Redesigning an antibody against an Acidobacteriaceae transposase domain protein

The target is a transposase IS200-like domain-containing protein from Acidobacteriaceae: MPKARKSVLGRGELHFVSCASYRHLHKLAVDKHRDLLCQLLEELRVKFRFSIVGYVVLPSVFHMLLTEPEKDSVDEIIQTLRQRYQRRYNTSVRSDEPAWEKSYSDLHVVTPDQIVGFLSTMHQAPVKAGLVEAPTEWSWSSALRYAGLPEGVVTVEPSSDPRTQIVVSQA

The starting antibody Fv, numbered sequentially along each chain: VH: QVQLQQSGGGLVQPGGSMKIFCAASGFKLKYYWADWVRQSPEKGLEWVAEIKRRSDSYETYYAESVKGRFTITRDDSKSRMSLQMNSLRAEDTGIYYCSGGRYYLLYWGQGTTVTVSS VL: DIQLTQTPLSLPVSLGDQASISCRSSQSVELSPGITFFHWYLQKPGQSPKLLIYKVSKRFSGVPDRFSGSGSGTDFTLKISSVEAEDLGVYFCSQYTELRTFGGGTKLEIK

Folding the sequences together gives this model.
Amino acid sequence: MPKARKSVLGRGELHFVSCASYRHLHKLAVDKHRDLLCQLLEELRVKFRFSIVGYVVLPSVFHMLLTEPEKDSVDEIIQTLRQRYQRRYNTSVRSDEPAWEKSYSDLHVVTPDQIVGFLSTMHQAPVKAGLVEAPTEWSWSSALRYAGLPEGVVTVEPSSDPRTQIVVSQA
Amino acid sequence: QVQLQQSGGGLVQPGGSMKIFCAASGFKLKYYWADWVRQSPEKGLEWVAEIKRRSDSYETYYAESVKGRFTITRDDSKSRMSLQMNSLRAEDTGIYYCSGGRYYLLYWGQGTTVTVSS
Amino acid sequence: DIQLTQTPLSLPVSLGDQASISCRSSQSVELSPGITFFHWYLQKPGQSPKLLIYKVSKRFSGVPDRFSGSGSGTDFTLKISSVEAEDLGVYFCSQYTELRTFGGGTKLEIK
């Protein structure tokens, strides 16, 4: 039975998607590879007409919180993203390996508390992985947008929930 | 108050040198790319130089018209940026704005006038 | 360098009029398919420029919804649905690809 759909932003239900690199190898470890994934994500956001509420790209996994697309499905977005990244990545490193684990996670997100929790998890993940000391130091996430800083390539439609705001250090 | 406060500027002879400064208050400059943009009646707004932030390896970029003569620097611990201008020419005359941003320029200083004239 | 040409150079209006400002680039300003760093700034008399619209159509915080941006490729438009006195000044389009360039400006002024 299909799950009842609910739009937090008025665009259908939200999805929390997680894609891990093949064998959890660091196939997103280099800045230019994370830049490539972000570029492809923004291209697909425009093509499939969906909104990104939050995201993070880590060395071996990426996560995003997105609306249902106006065109096709979330699965089509993710498979297209993974295929395009794999082609470009494998060409650049001269590999024939898969870039991704075979399957990916897609969780339906319904409540404001769930949205706040997933955003906090995504924005803190680079800090918890020891990559940076604050969420806003990681360029490949929505944390900059939630801190009121200039966003990058990926266009974010932030949650308006005050609990999602990131306060930047003044010291 | 979020603000970029500029200082320096003034009159200088052709071939001379000048350094202009910009300090951020109410926010930390380290989260932003730092840019200089100048304005003249002849050319309007003209981008001059940019220094990226730490996560972008502090890469520097210059307009062709100033390359080799101008040097942009930043000191993130003091939320300051500066522009060293050497071998100045009459066409460098204008109002110089500092800016904090990334792909778009979010905060702008009040402007400082640099006049290159004999 | 990508050259941006704004029209008109001067746009006289009465308060409450709709205003439309065009900006054309000498070549596509898409950084890649679907990614366009094209922006609008307003410089009020005696002030520095301020961001109005970024990424073609996104209003910056505090910018009234009477401002809208649109366009793609080489042709971009800023519209003001009902001009107010605080909207007067010089409007600049701008692009980022590898370098930044600005249009020559459009002065919005009272008839």

All structures here are computed, and every effect on binding is a judgment from a predicted interface, not a measurement.

We begin with L:I35→Y (H: and L: mark the antibody's heavy and light chains, and target residues have no prefix). This CDR-L1 isoleucine rests against Q39, E42 and E43 on a target helix, and against V153 in a loop. Predicted affinity is greatly diminished versus the starting design. The variant has no reliable bound pose, though a reasonable guess is that tyrosine is too long to fit between helix and loop. The starting design remains the template, the best design so far, on which each variant is built.

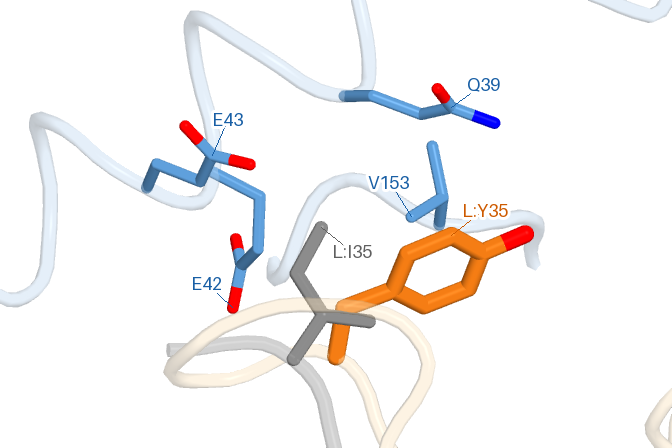
L:I35→Y beside Q39, E42, E43 and V153, with the old side chain in gray, the new one in orange and the target in blue. Only one of the repeated predictions is pictured each time, with dashes for its possible hydrogen bonds; the text follows the consensus of the predictions, so the two can differ.

Next is H:Y104→Q/L:G34→A. In CDR-H3, H:Y104 lies against P150 and hydrogen bonds to the backbone of E151, while L:G34 in CDR-L1 only grazes E42 and V46. With both mutations, we see tighter predicted binding, and this becomes the template. Glutamine keeps the P150 contact without the hydrogen bond, and alanine's methyl group meets V46. L:Y54 and L:F60 also settle onto P150, and H:Y31 shifts from T136 and L149 to E137. The slimmer glutamine may let the light chain close in on the proline, but this variant cannot separate the two mutations.

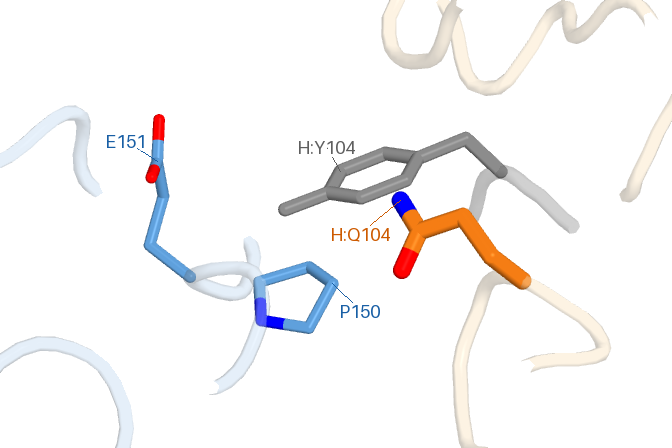
H:Y104→Q with P150 and E151.

L:Y54→K/L:K55→D changes two neighbors. The framework residue L:Y54 touches P150, and L:K55 in CDR-L2 forms a salt bridge with E151 and hydrogen bonds to T155 and the G152 backbone. For this variant, predicted affinity falls steeply relative to the template, and no convincing pose emerges. Aspartate would put a negative charge beside E151, and losing the ring could weaken the grip on P150. Either could be responsible.

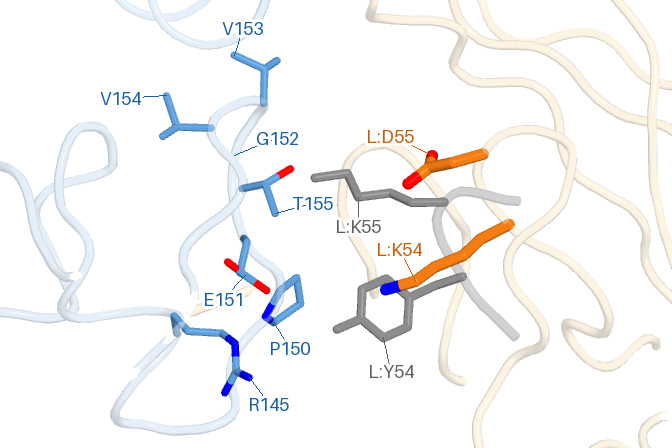
L:Y54→K and L:K55→D with R145 and the target loop from P150 to T155.

H:R53→S shortens a CDR-H2 arginine that leans on E137 and hydrogen bonds to S139 and the backbones of T136 and E137. The mutation leaves the binder about as potent as before in the prediction, and the template stays. Serine makes no lasting contact, but new hydrogen bonds from H:Y31 to E137 and from H:Y107 to Q170 may compensate.

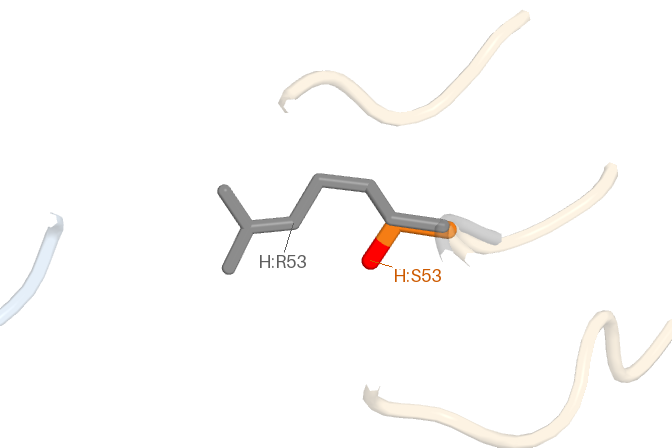
H:R53→S, with the old binder overlaid on the new pose.

H:F27→Y/H:Y31→P alters CDR-H1, where H:F27 just brushes Q170 and H:Y31 sits against E137 and V168. Modelled affinity is much reduced from the template, with no dependable pose to inspect. Proline removes a broad aromatic surface and restricts the backbone, so it could distort the loop, although the added hydroxyl at H:27 may also contribute.

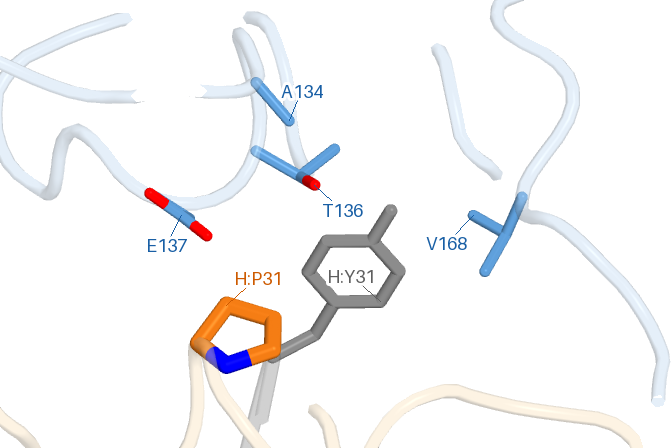
H:Y31→P near A134, T136, E137 and V168, with the variant overlaid on the template's pose.

H:Y31→R/H:Y103→S replaces the same tyrosine, along with one in CDR-H3 that lies against G152. If we introduce this pair, predicted binding becomes far looser, and the model cannot place the antibody with any certainty. Arginine might in principle pair with E137, but two rings are lost at once. Glycine leaves backbone exposed for a flat ring to cover, which serine could hardly do at G152. How much each mutation costs is unresolved.

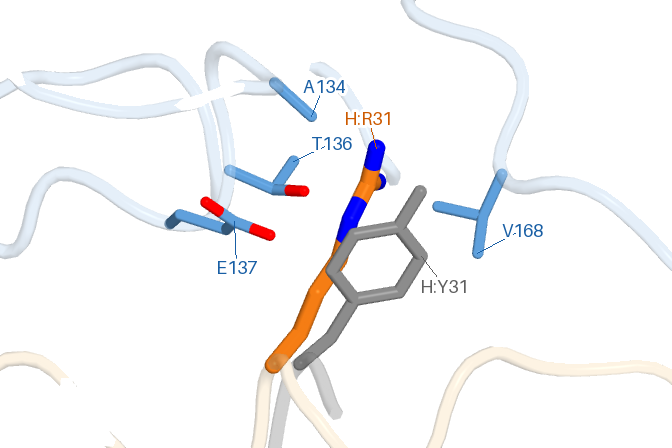
H:Y31→R near A134, T136, E137 and V168, with the variant overlaid on the template's pose.

L:E98→D trims one methylene from a CDR-L3 glutamate that has no persistent contact with the target. Computed affinity rises, and the mutation joins the template. Aspartate makes no persistent contact either, but over in the heavy chain H:R53 gains a salt bridge with D31. The effect is presumably indirect, and the contacts do not show how it arises.

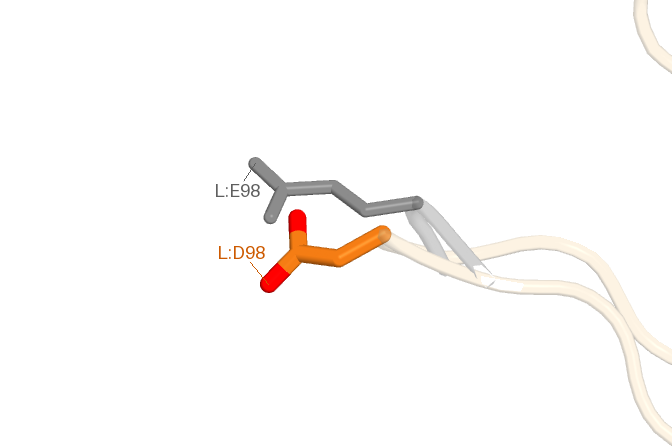
L:E98→D, with the old binder overlaid on the new pose.

H:R53→S now returns on the updated template, where the arginine pairs with D31 and hydrogen bonds to S139. It renders the binder less potent in the prediction and is set aside. Serine again has no stable contact, and this time no new ones appear elsewhere. The difference from the earlier result probably reflects the salt bridge there now is to lose. A residue's value depends on the design around it.

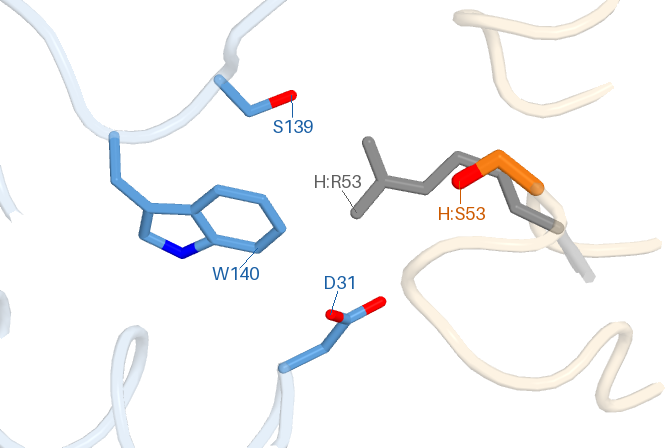
H:R53→S with D31, S139 and W140.

H:R102→G removes a CDR-H3 side chain that rests on S139. Predicted affinity is sharply diminished versus the template. Glycine has no consistent contact with the target. The lost packing seems modest for such a drop, so extra flexibility in the loop carrying H:Y103 and H:Q104 may be part of the cost.

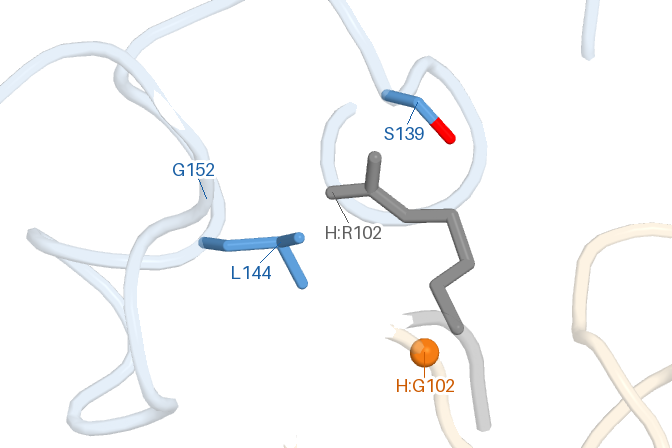
H:R102→G with S139, L144 and G152.

H:L106→I swaps a CDR-H3 leucine that touches P150 for its isomer. With this change we see looser modelled binding, so leucine stays. Isoleucine reaches both L149 and P150, and L:Y54 gains a hydrogen bond to E151, but H:Y31 loses contact with V132 and the salt bridge from H:R53 to D31 disappears. Branching closer to the backbone may nudge the heavy chain enough to outweigh the local gain.

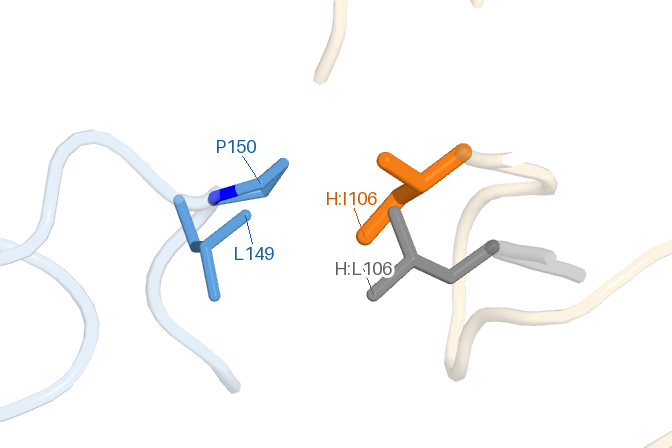
H:L106→I with L149 and P150.

H:R53→D reverses the charge of the arginine that engages D31 and S139. For this variant, expected affinity falls below the template's. Aspartate finds no regular partner, and H:S55 loses its hydrogen bond to D31 while picking up contact with W140. L:Y54 gains a hydrogen bond to E151, and H:D56 is no longer close to the like-charged D31, but these are evidently not enough. As with serine on this template, losing the arginine's interactions is the simplest explanation.

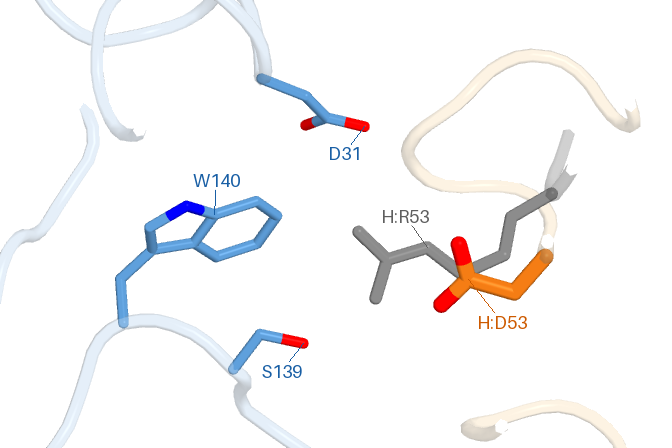
H:R53→D with D31, S139 and W140.

H:Q104→Y restores the original tyrosine in place of the glutamine against P150. It makes the binder much less potent in the model. Tyrosine touches P150 and recovers its hydrogen bond to the E151 backbone, but the salt bridges from H:K28 to E133 and H:R53 to D31 are lost, as is the hydrogen bond from H:S55 to D31. The ring seems to hold the antibody in a less favorable position overall. Here the position is tested alone, and glutamine is clearly preferred on this template.

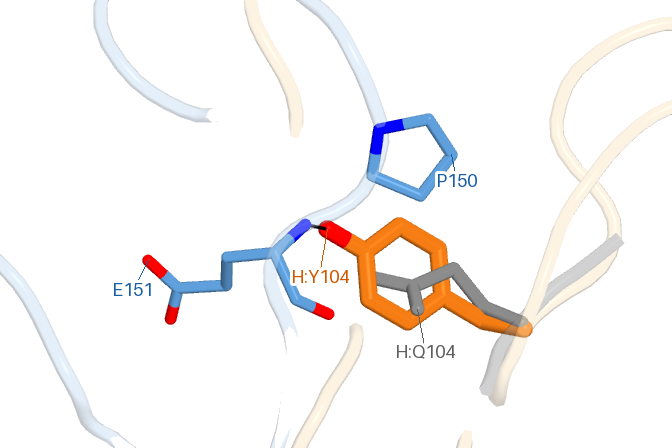
H:Q104→Y with P150 and E151, with the old binder overlaid on the new pose.

H:E59→D shortens a CDR-H2 glutamate with no sustained target contact. Predicted affinity is lower than the template's, so the mutation is dropped. Aspartate also stays out of contact, and the interface offers no explanation for the loss.

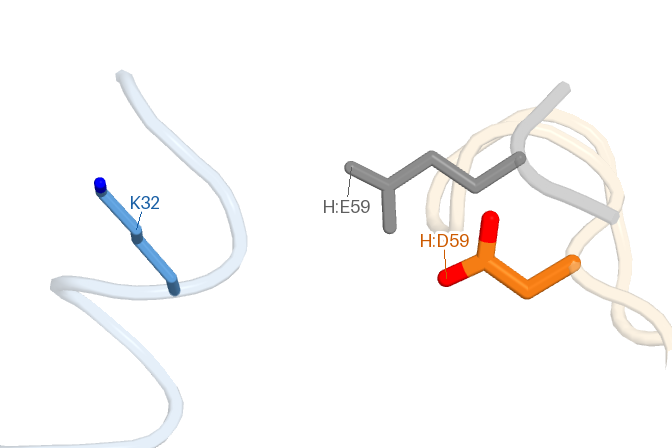
H:E59→D with K32.

L:A34→S adds a hydroxyl to the CDR-L1 alanine that sits against V46. If we make this change, predicted binding holds roughly steady, and the template keeps alanine. Serine preserves the V46 contact, suggesting that either small side chain suits this spot on the helix.

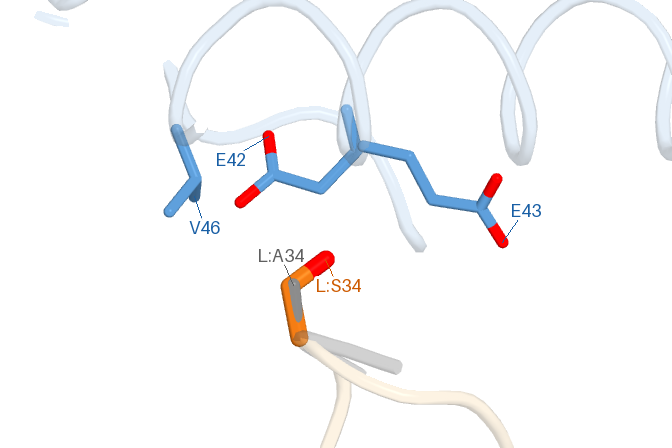
L:A34→S with E42, E43 and V46.

H:Y58→I replaces a CDR-H2 tyrosine that has no lasting contact with the target. Computed affinity rises, and this variant becomes the template. Isoleucine does not engage the target either, but the loop's contacts change. H:R54 forms a salt bridge with D35, the H:S55 backbone hydrogen bonds to D31, and H:D56 is no longer near that like charge. H:R53 gives up both D31 and S139. The mutation probably reshapes CDR-H2 so that a different arginine meets the acidic helix.

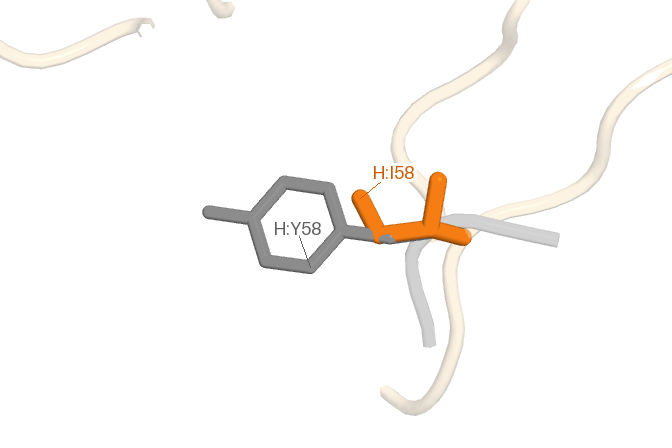
H:Y58→I in the binder.

L:F37→Y adds a hydroxyl to a CDR-L1 ring lying against G152 and V153. The mutation renders the binder far less potent in the prediction and is not kept. Tyrosine retains V153 but not G152, while H:Y103 loses both residues and L:I35 loses E42. There is probably no room for the hydroxyl in this close-fitting cluster.

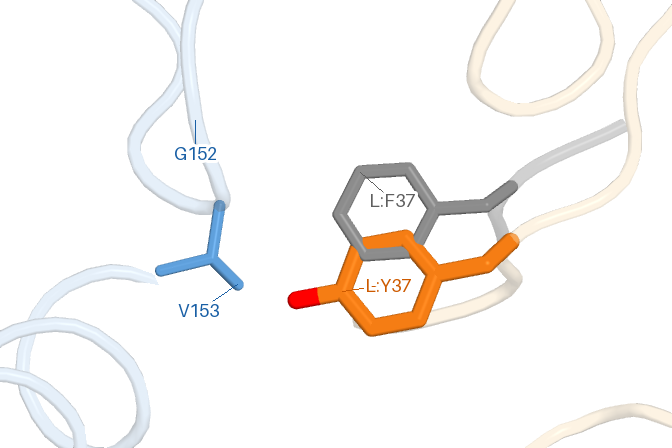
L:F37→Y with G152 and V153.

The best design overall carries H:Y58→I/H:Y104→Q/L:G34→A/L:E98→D. Its interface is modelled with confidence, and its predicted binding is far better than that of the starting antibody.

Its sequence is: VH: QVQLQQSGGGLVQPGGSMKIFCAASGFKLKYYWADWVRQSPEKGLEWVAEIKRRSDSIETYYAESVKGRFTITRDDSKSRMSLQMNSLRAEDTGIYYCSGGRYQLLYWGQGTTVTVSS VL: DIQLTQTPLSLPVSLGDQASISCRSSQSVELSPAITFFHWYLQKPGQSPKLLIYKVSKRFSGVPDRFSGSGSGTDFTLKISSVEAEDLGVYFCSQYTDLRTFGGGTKLEIK

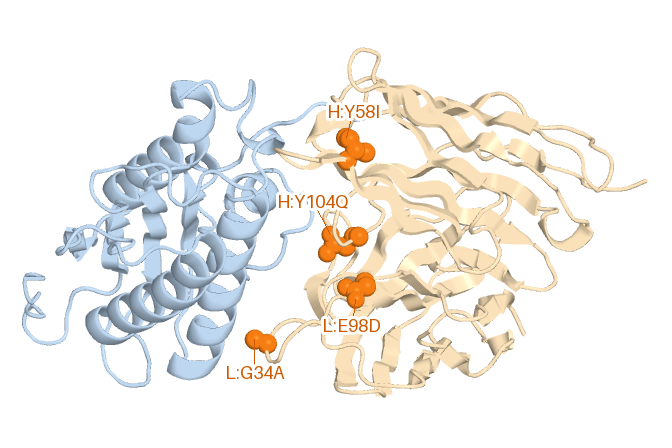
The whole final complex, with the target in pale blue, the binder in pale orange and side chains that differ from the start as orange spheres.

The predictions favor a binder that closely surrounds the target loop from L149 to T155. P150 is met by glutamine at H:104, leucine at H:106 and the nonpolar surfaces of L:L51, L:Y54 and L:F60. G152 and V153 take the rings of H:Y103 and L:F37, while lysine at L:55 pairs with E151 and donates hydrogen bonds along the loop. Against the neighboring helix, the models favor isoleucine at L:35 and a small residue, alanine or serine, at L:34.

Around that center, they favor positive charges facing the target's acids, with H:K28 at E133 and a CDR-H2 arginine at D31 or D35, supported by hydrogen bonds from H:S55. Arginine at H:102 stays against S139, and tyrosine at H:31 covers V132 and E137. Away from direct contact, isoleucine at H:58, glutamate at H:59 and aspartate at L:98 are preferred, for reasons that appear indirect.

The predictions argue against tyrosine at L:35, L:37 or H:104, glycine at H:102 and isoleucine at H:106. Reversing the charge at L:55 or removing the rings at H:31, H:103 and L:54 also looks risky, though those changes were only tried in pairs. Above all, they disfavor gaining a local contact at the expense of the fit across the rest of the interface.